A leucine on a helix of the target offers its hydrophobic side chain to the binder, with other nonpolar residues and several charged ones nearby. The target is a response regulatory domain-containing protein from unclassified Elusimicrobiota, possibly just one domain of it, and the binder is a nanobody. Every structure and every effect on binding described here comes from computation, not experiment.

Target: MAEEIKIKVIAVDDDETILDIYETGLAADGYDIKTFFSPKKAKEYFSALKPGEAPHVILMDIMMPGIDGISLMHDIHSMDNTAHVPIIAVSGLSDAATLNDALLFGAMDYMVKPFEMETLEAKIKRAFELAQKRAPKPN

Starting nanobody: QVQLVESGGGLVQPGRSLRLSCAASGYPVEDGRNAWYRQAPGKQRELVASITVLGLTAYADSVKGRFTISRDNGKNTVYLQMNSLKPEDTAVYYCNVGNGEYWGQGTQVTVSS

Folding the sequences together gives this model.
């Protein structure tokens, strides 16, 4: 009936249960979801992207060992093809310092585990909508 | 052409306040992440505060509780309210707009008795 918009989501998290929730729940609700258990493999994937292949939204676990999630956010924002892609930081910790650091280092928004899928999808849709705004028009 | 005009810097005594402004033209400030950086003599430029497209704010540890980043979308301006200023806050402050893409020329803040 209505025109379908398939939002492309990439998630990086070293919790297999969370990745399974993303894959099952988001696919069922019409998202194009791809998950990565390894920050290293996710970085390789982003580094190989061609123009037009970037996801619309990235879900990034910021509590992966060795601060890999924050480092990966930095790398993604440094790559021309993905610099504009909004990142939602995901954490099992809700303390102010952890959330502050995620936002300070480039996350657009955050999500605290455990979460309801309805809340996650609302944040994904909002991030997608805001990312559709572009640099100032030249004319 | 995107232009950023910073203002509000100056010489001030410790414990006082300043409000920096960064007026943008050619780019809506709400369309990207905004940030303030500072660079003291002989030091690397450091991130001081940021505000996301959603209005969520974050701060370096050295300024938490004293500085507040904000923006006024109607005036297309990003602000840094700096309270309880210390000599260690002496630096050139730079506005950064558009997810890191656009930089201001900087405004000097000097905190000295």
């Amino acid at each position: 009936m209505a025109e379908e918009i398939k939002i492309k989501v990439i998630a990086v998290d070293d919790d297999e249960t969370i990745l399974d929730i993303y894959e099952t729940g988001l696919a069922a609700d019409g998202y194009d979801i791809k998950t990565f258990f390894s920050p290293k493999k996710a970085k390789e994937y982003f580094s190989a992207l061609k123009p037009g292949e970037a996801p619309h939204v990235i879900l990034m676990d910021i509590m992966m060992p060795g601060i890999d999630g924050i480092s990966l956010m930095h790398d993604i924002h440094s790559m021309d093809n993905t610099a504009h892609v909004p990142i939602i930081a995901v954490s099992g910790l809700s303390d102010a310092a952890t959330l502050n650091d995620a936002l300070l280092f480039g996350a657009m928004d955050y999500m605290v585990k455990p979460f309801e899928m309805e809340t996650l999808e609302a944040k994904i849709k909002r991030a997608f909508e805001l990312a559709q705004k572009r640099a100032p028009k030249p004319n | 052409q995107v232009q950023l005009v910073e203002s509000g810097g100056g010489l001030v005594q410790p414990g006082r306040s300043l409000r920096l402004s960064c007026a943008a033209s050619g780019y809506p400030v709400e369309d990207g992440r905004n940030a303030w950086y500072r660079q003291a003599p002989g030091k690397q430029r450091e991130l001081v505060a940021s505000i996301t497209v959603l209005g969520l704010t974050a701060y370096a540890d050295s300024v938490k509780g004293r500085f507040t980043i904000s923006r006024d979308n109607g005036k297309n301006t990003v602000y840094l309210q700096m309270n309880s200023l210390k000599p260690e806050d002496t630096a050139v402050y730079y506005c950064n707009v558009g997810n890191g893409e656009y930089w201001g020329q900087g405004t000097q803040v000097t905190v000295s008795s």

Numbering runs sequentially along each chain, not by an antibody scheme, and every change is in the binder. In the starting model, CDR2 lies across target Asn100, Leu103, Leu104, Met108 and Leu130. Framework Leu47 also meets Leu104, the leucine just described. From CDR1, Arg33 hydrogen-bonds to that leucine's backbone, and Asp31 forms a salt bridge with target Lys133.

Trial 1 applies p.Tyr27Thr/p.Ser50Ala/p.Val53Leu/p.Tyr59Ala to the starting design. Tyr27 grazes target Arg134, Ser50 grazes Leu103 and Leu104, Val53 rests on Leu130, and the backbone of Tyr59 hydrogen-bonds to target Asn100. The combination is predicted to be beneficial and becomes the current lead. Leu53 reaches Met108 as well as Leu130, plausibly burying more nonpolar surface, and Arg33 gains a bond to the Leu103 backbone. Ala59 keeps the backbone bond, which needs no ring. Thr27 and Ala50 touch little or nothing.

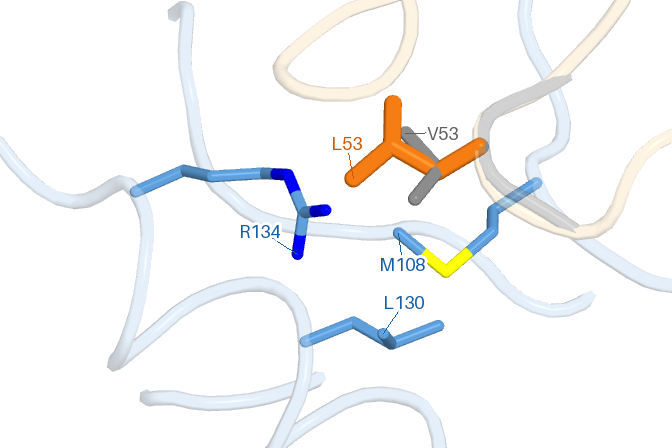
The change p.Val53Leu beside target Met108, Leu130 and Arg134, with the old side chain gray, the new one orange and target residues blue. These views use one predicted model apiece and draw its polar contacts as dashes; the description keeps to bonds found in a majority of the models.

Trial 2 makes p.Thr27Tyr/p.Asn99Phe. Thr27 has no lasting contact, while Asn99, in CDR3, hydrogen-bonds to target His84. The variant outperforms the current lead in silico and replaces it. Phe99 settles against target His77 and Gly106, the restored Tyr27 brushes Arg134, and Arg33 loses its bond to Leu103. The gain probably comes from the phenyl ring covering more surface than the amide did, though the two changes are not separated.

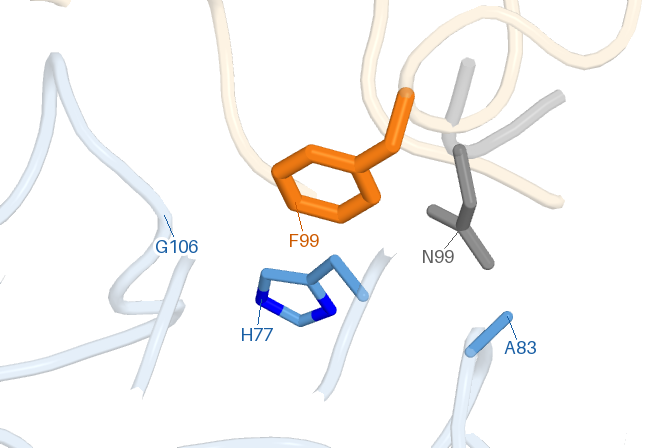
The change p.Asn99Phe near target His77, Ala83 and Gly106, with the old binder laid onto the new pose.

In trial 3, p.Arg33Trp/p.Leu53Asp/p.Ala59Asn alters the residues that bond to the target's Leu104 backbone, cover Met108 and Leu130, and bond to Asn100, respectively. The result is computed to be strongly unfavorable. No reliable docked arrangement emerges, so contacts cannot identify the cause. A rigid indole may fit poorly where the flexible arginine lay.

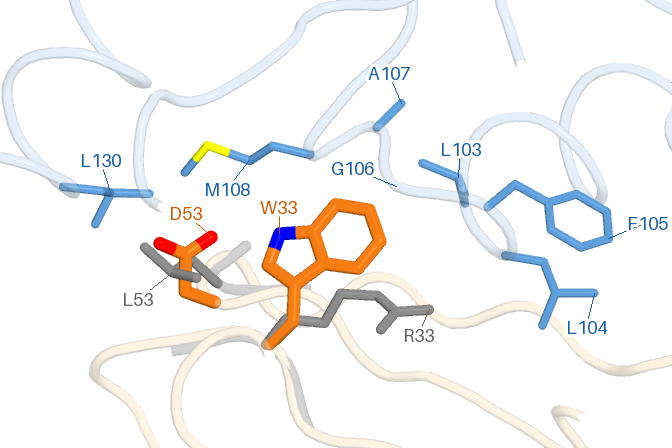
The changes p.Arg33Trp and p.Leu53Asp laid onto the earlier pose, near target Leu103 to Met108 and Leu130.

Trial 4 introduces p.Ala50Ser/p.Leu53Asp/p.Tyr102Arg. Ala50 skims target Leu104, Leu53 lies on Met108 and Leu130, and Tyr102 has no consistent partner. This set is predicted to boost binding and becomes the current lead. Asp53 keeps both nonpolar neighbors and adds a salt bridge to target Arg134, suggesting that this position borders the hydrophobic patch, where a carboxylate can find a partner. Ser50 lightly meets Leu103 and Leu104, Arg102 grazes Asn139, and Tyr27 now rests on Ala135. In hindsight, the other two changes are the likelier culprits in trial 3.

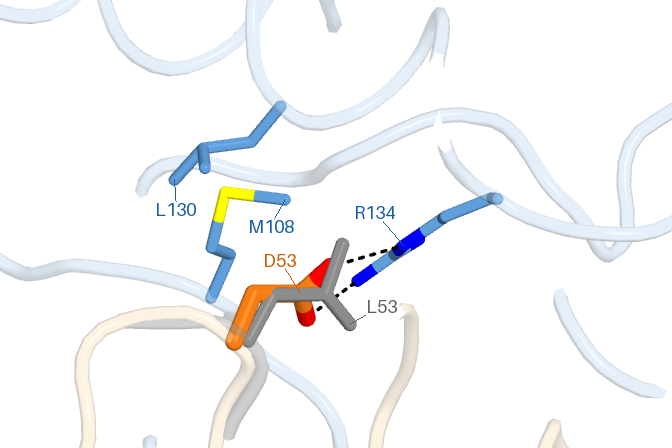
The change p.Leu53Asp with target Met108, Leu130 and Arg134.

Trial 5 tests p.Leu56Phe/p.Gly100Leu/p.Glu101Arg. Leu56 leans on target Leu103, Gly100 skims Lys137, and Glu101 forms a salt bridge with that lysine. The variant is predicted to bind worse and is set aside. Phe56 extends to target Asp109 and Tyr110, but Asp53 slips off Leu130 and Leu100 finds no partner. Arg101 bonds to the target's Ser78 backbone instead of pairing with Lys137. The larger ring may displace CDR2, and the reversed charge may suit the lysine poorly.

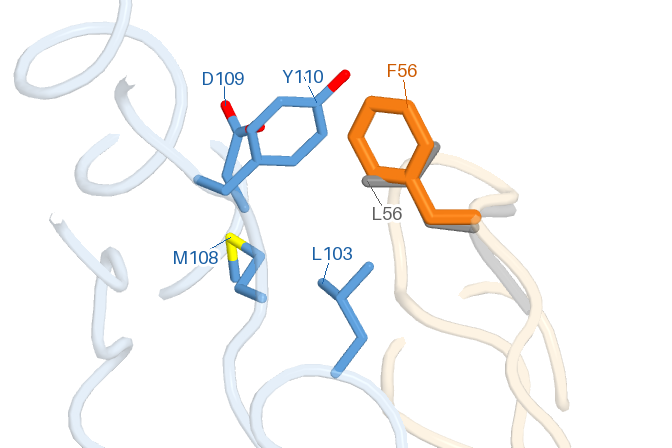
The change p.Leu56Phe with target Leu103, Met108, Asp109 and Tyr110.

Trial 6 combines p.Asp31Glu/p.Ser50Val/p.Thr52Tyr/p.Glu101Asp. Asp31 lies against target Lys133, Ser50 skims Leu103 and Leu104, Thr52 touches Met108 and bonds to its backbone, and Glu101 pairs with Lys137. The changes are predicted to be strongly deleterious, and the binder shifts. Tyr52 spreads over Leu103 and Gly106 to Met108, bonding to the Leu103 backbone instead. Glu31 moves to Arg134 and Ala135, Val50 presses on Leu104, and binder Asp101 loses contact. Arg33 loses its Leu104 bond and Asp53 leaves Met108, so extra bulk at the center probably pries the surfaces out of register.

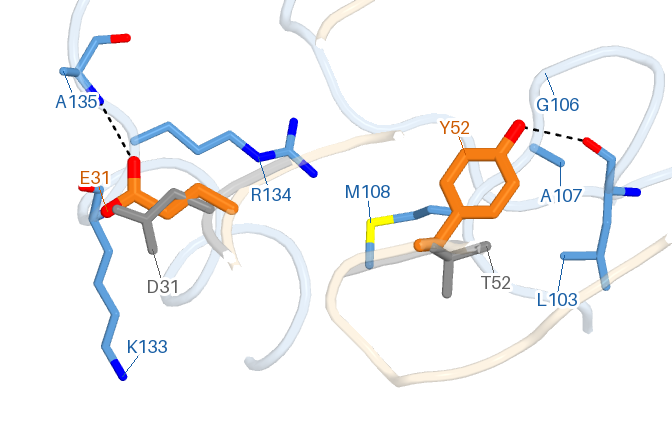
The changes p.Thr52Tyr and p.Asp31Glu with target Leu103, Gly106 to Met108, and Lys133 to Ala135.

Trial 7 is p.Asp31Glu/p.Ala58Trp/p.Arg102Ser. Asp31 contacts target Lys133, Ala58 nestles among Asn100, Leu103 and Leu104, and Arg102 just reaches Asn139. The variant underperforms badly in silico and yields no trustworthy complex. Tryptophan is the natural suspect, because a space that suits a methyl group is unlikely to hold an indole.

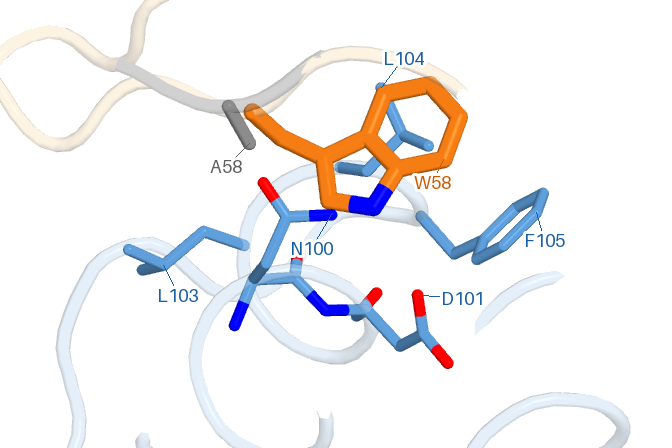
The change p.Ala58Trp laid onto the earlier pose, near target Asn100, Asp101 and Leu103 to Phe105.

Trial 8 makes p.Tyr27Pro/p.Ser50Glu/p.Gly100Asn. Tyr27 rests on target Ala135, Ser50 lightly meets Leu103 and Leu104, and Gly100 skims Lys137. The set is predicted to diminish binding sharply. Binder Pro27 and Asn100 make no steady contact, Glu50 presses on Leu104, and Arg33 loses its bond there. Placing a carboxylate against a leucine likely costs hydration without offering a compensating charge.

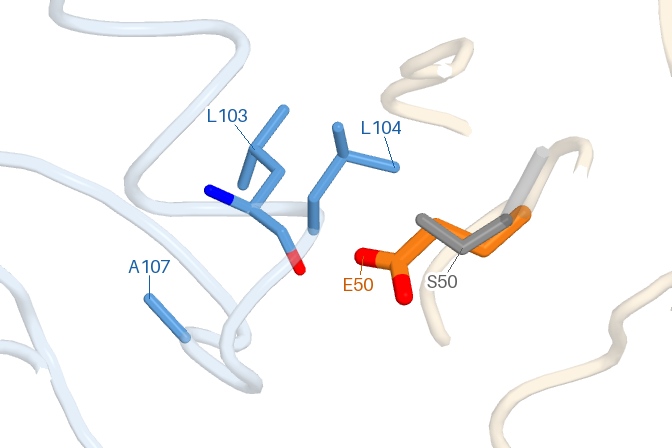
The change p.Ser50Glu with target Leu103, Leu104 and Ala107.

Trial 9 brings p.Ser50Asn/p.Leu54Ile/p.Gly98Val/p.Gly100Pro. Ser50 borders target Leu103 and Leu104, Leu54 covers Met108, Asp109 and Leu130, Gly98 has no steady contact, and Gly100 grazes Lys137. The variant is predicted to bind far worse, despite new interactions. Asn50 bonds to both leucine backbones, Ile54 adds Arg126, and Pro100 meets Ala135 and Pro138, while Val98 stays free. However, Phe99 leaves His77 and Gly106 for His84 and Arg134. Replacing both glycines may reshape CDR3 and pull the ring from its seat.

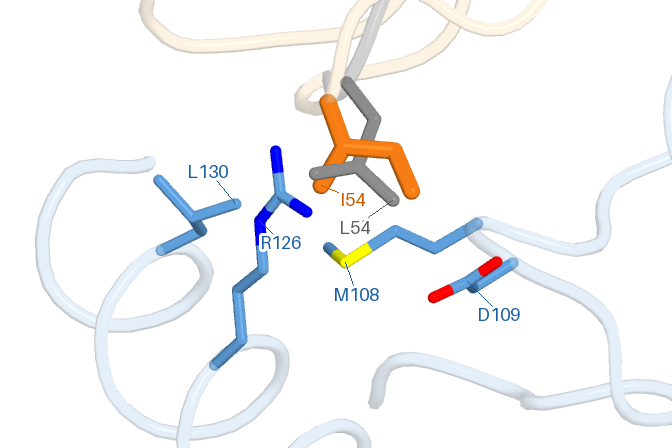
The change p.Leu54Ile with target Met108, Asp109, Arg126 and Leu130.

Trial 10 applies p.Tyr27Ala/p.Leu54Met/p.Ala58Asp/p.Phe99Met. Tyr27 touches target Ala135, Leu54 the Met108 patch, Ala58 the helix bearing Leu104, and Phe99 His77 and Gly106. The outcome is computed to be highly unfavorable, with no dependable binding geometry. A charge beside the target's leucines could be costly, but with so many contacts altered the cause remains open.

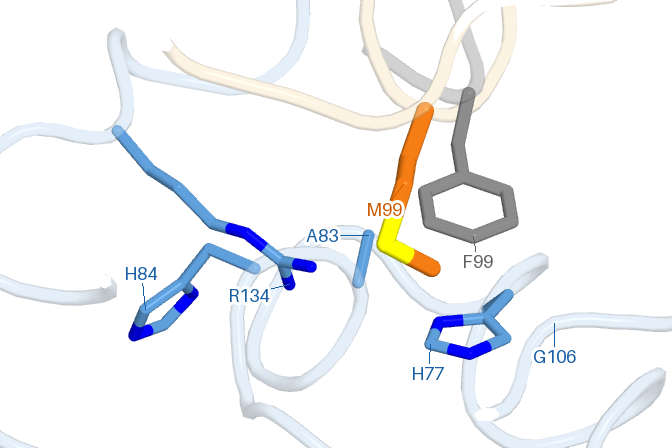
The change p.Phe99Met laid onto the earlier pose, near target His77, Ala83, His84, Gly106 and Arg134.

Trial 11 tests p.Arg33Tyr/p.Asp53Ala/p.Phe99Asn/p.Glu101Arg. Arg33 bonds to the target's Leu104 backbone, Asp53 pairs with Arg134, Phe99 lies on His77 and Gly106, and Glu101 pairs with Lys137. Together the changes are predicted to be deleterious. Tyr33 keeps the backbone bond and leans on Leu104 and Gly106. Yet Ala53 only skims Met108 and Leu130, Asn99 only skims His77, and Arg101 grazes Asp80. Losing the phenyl ring and the salt bridges plausibly outweighs whatever the tyrosine offers.

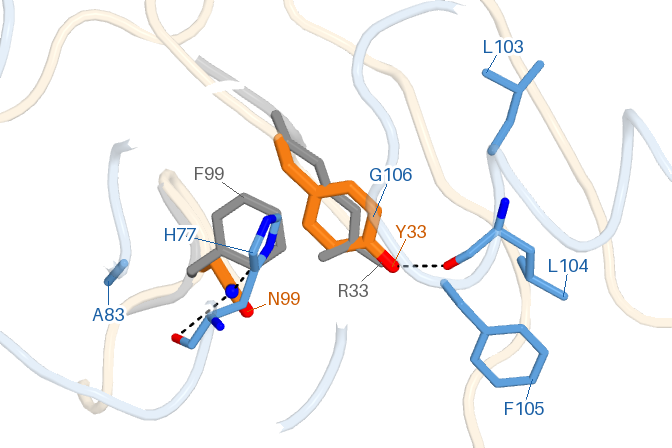
The changes p.Arg33Tyr and p.Phe99Asn with target His77, Ala83 and Leu103 to Gly106.

In trial 12, p.Thr57Val/p.Ala58His replaces a threonine that grazes target Leu103 and the alanine tucked against Asn100, Leu103 and Leu104. The pair is predicted to diminish binding severely, and the model cannot place the binder with confidence. Since valine is about the size of threonine, crowding by the histidine ring is the likelier explanation.

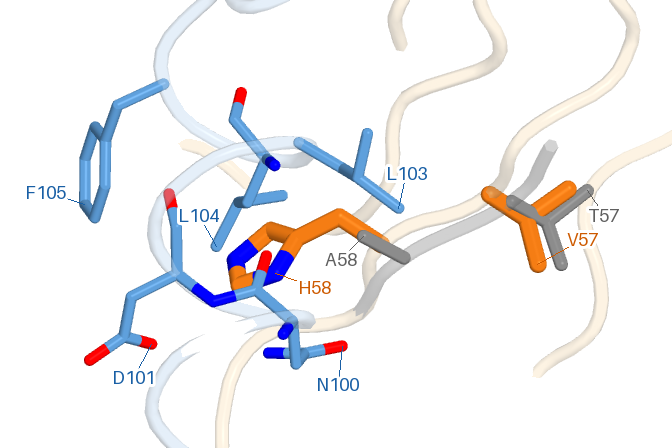
The changes p.Ala58His and p.Thr57Val laid onto the earlier pose, near target Asn100, Asp101 and Leu103 to Phe105.

Trial 13 makes p.Thr57Glu/p.Glu101Asp. Thr57 has only its light contact with target Leu103, whereas Glu101 holds the salt bridge to Lys137. The pair is predicted to be neutral, so the current lead stands. Glu57 still grazes Leu103, the shorter binder Asp101 no longer reaches the lysine, and Tyr27 leaves Ala135. These peripheral contacts therefore seem to contribute little, unless Glu57 offsets their loss.

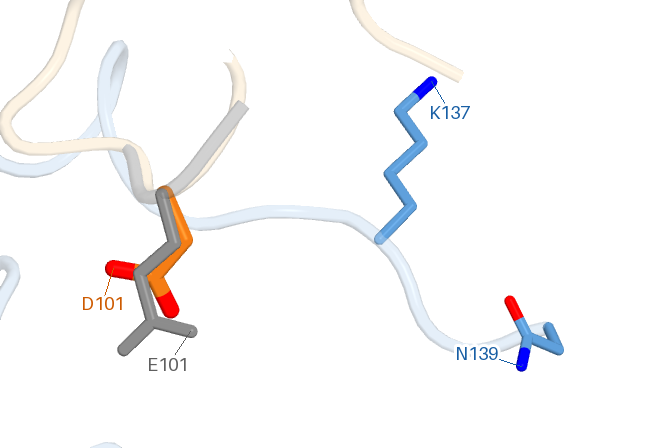
The change p.Glu101Asp with target Lys137 and Asn139.

Trial 14 introduces p.Ala58Ser/p.Phe99Gln. Ala58 fits against target Asn100, Leu103 and Leu104, and Phe99 against His77 and Gly106. The variant underperforms by a wide margin in silico. Ser58 keeps its neighbors and adds a bond to the Leu104 backbone, while Gln99 makes only glancing contacts with His77, Ala83, Arg134 and Lys137. Loss of the aromatic surface is the clearest explanation, although a hydroxyl in the snug space at 58 may also carry a cost.

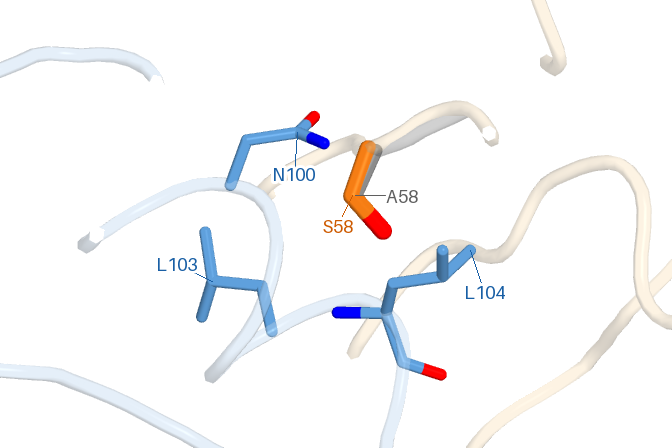
The change p.Ala58Ser with target Asn100, Leu103 and Leu104.

Trial 15 restores earlier residues with p.Asp53Leu/p.Ala59Tyr. Asp53 touches target Met108 and Leu130 and pairs with Arg134, while Ala59 bonds through its backbone to Asn100. The reversion is computed to be unfavorable. Leu53 keeps the nonpolar contacts, Tyr59 keeps the backbone bond, and Asp31 moves from Lys133 to Arg134 and Ala135. The missing salt bridge is the likeliest cause, consistent with trials 4 and 11, though a tyrosine effect cannot be excluded.

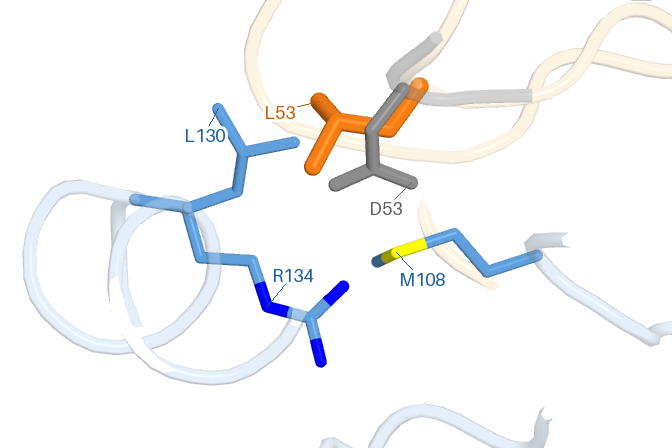
The change p.Asp53Leu with target Met108, Leu130 and Arg134.

Trial 16 combines p.Tyr27Glu/p.Ser50Thr/p.Leu54Tyr/p.Arg102Phe. Tyr27 meets target Ala135, Ser50 skims Leu103 and Leu104, Leu54 covers Met108, Asp109 and Leu130, and Arg102 grazes Asn139. The variant is predicted to bind much worse, and no credible complex forms in the model. Added bulk at 50 or 54 may obstruct CDR2, but there are no contacts to confirm this.

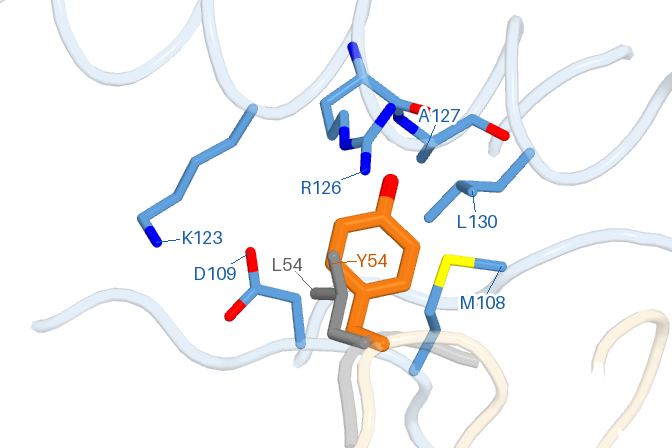
The change p.Leu54Tyr laid onto the earlier pose, near target Met108, Asp109, Lys123, Arg126, Ala127 and Leu130.

Trial 17 is p.Leu54Phe/p.Ala58Thr/p.Gly98Ile. Leu54 sits on the target's Met108 patch, Ala58 against the Leu104 helix, and Gly98 has no regular partner. The set is predicted to be severely deleterious, leaving the binder's placement uncertain. Every change adds volume, so crowding at the interface or strain in CDR3 could be responsible.

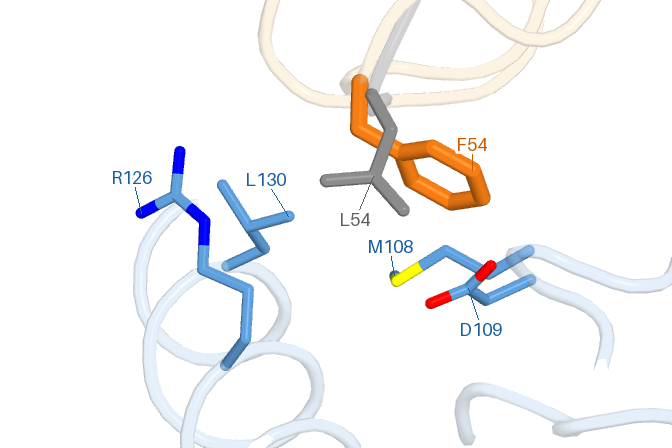
The change p.Leu54Phe laid onto the earlier pose, near target Met108, Asp109, Arg126 and Leu130.

The best design overall comes from trial 4. It carries p.Val53Asp/p.Tyr59Ala/p.Asn99Phe/p.Tyr102Arg relative to the start and is predicted to bind far better, with a confidently modelled interface.

Final nanobody: QVQLVESGGGLVQPGRSLRLSCAASGYPVEDGRNAWYRQAPGKQRELVASITDLGLTAAADSVKGRFTISRDNGKNTVYLQMNSLKPEDTAVYYCNVGFGERWGQGTQVTVSS

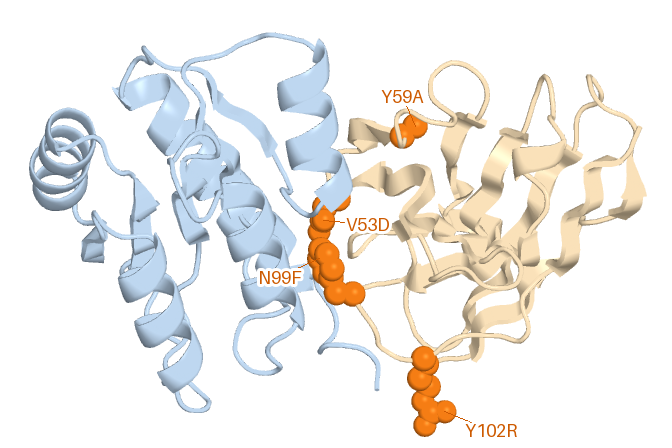
The final complex, with the target pale blue, the binder pale orange and side chains that differ from the start as orange spheres.

The predictions favor a close fit of CDR2 over target Leu103, Leu104, Met108 and Leu130, although no trial tests a change alone. In the binder, they favor alanine at 58, serine or alanine at 50, leucine at 54 and 56, and threonine at 52. Thr52 and Arg33 supply hydrogen bonds to the target backbone, with framework Leu47 covering Leu104 and Phe105. Beside this core, the preferred residues are an aspartate at 53 that reaches target Arg134 and a phenylalanine at 99 against His77 and Gly106. Binder positions 27, 57 and 59 appear more tolerant, and the salt bridge from Glu101 seems dispensable.

The models argue against enlarging positions 50, 52 and 58, placing rings at 54, setting charges against the target's Leu103 and Leu104, replacing the CDR3 glycines, or trading Phe99 for a polar side chain. They favor new contacts that leave the central fit undisturbed.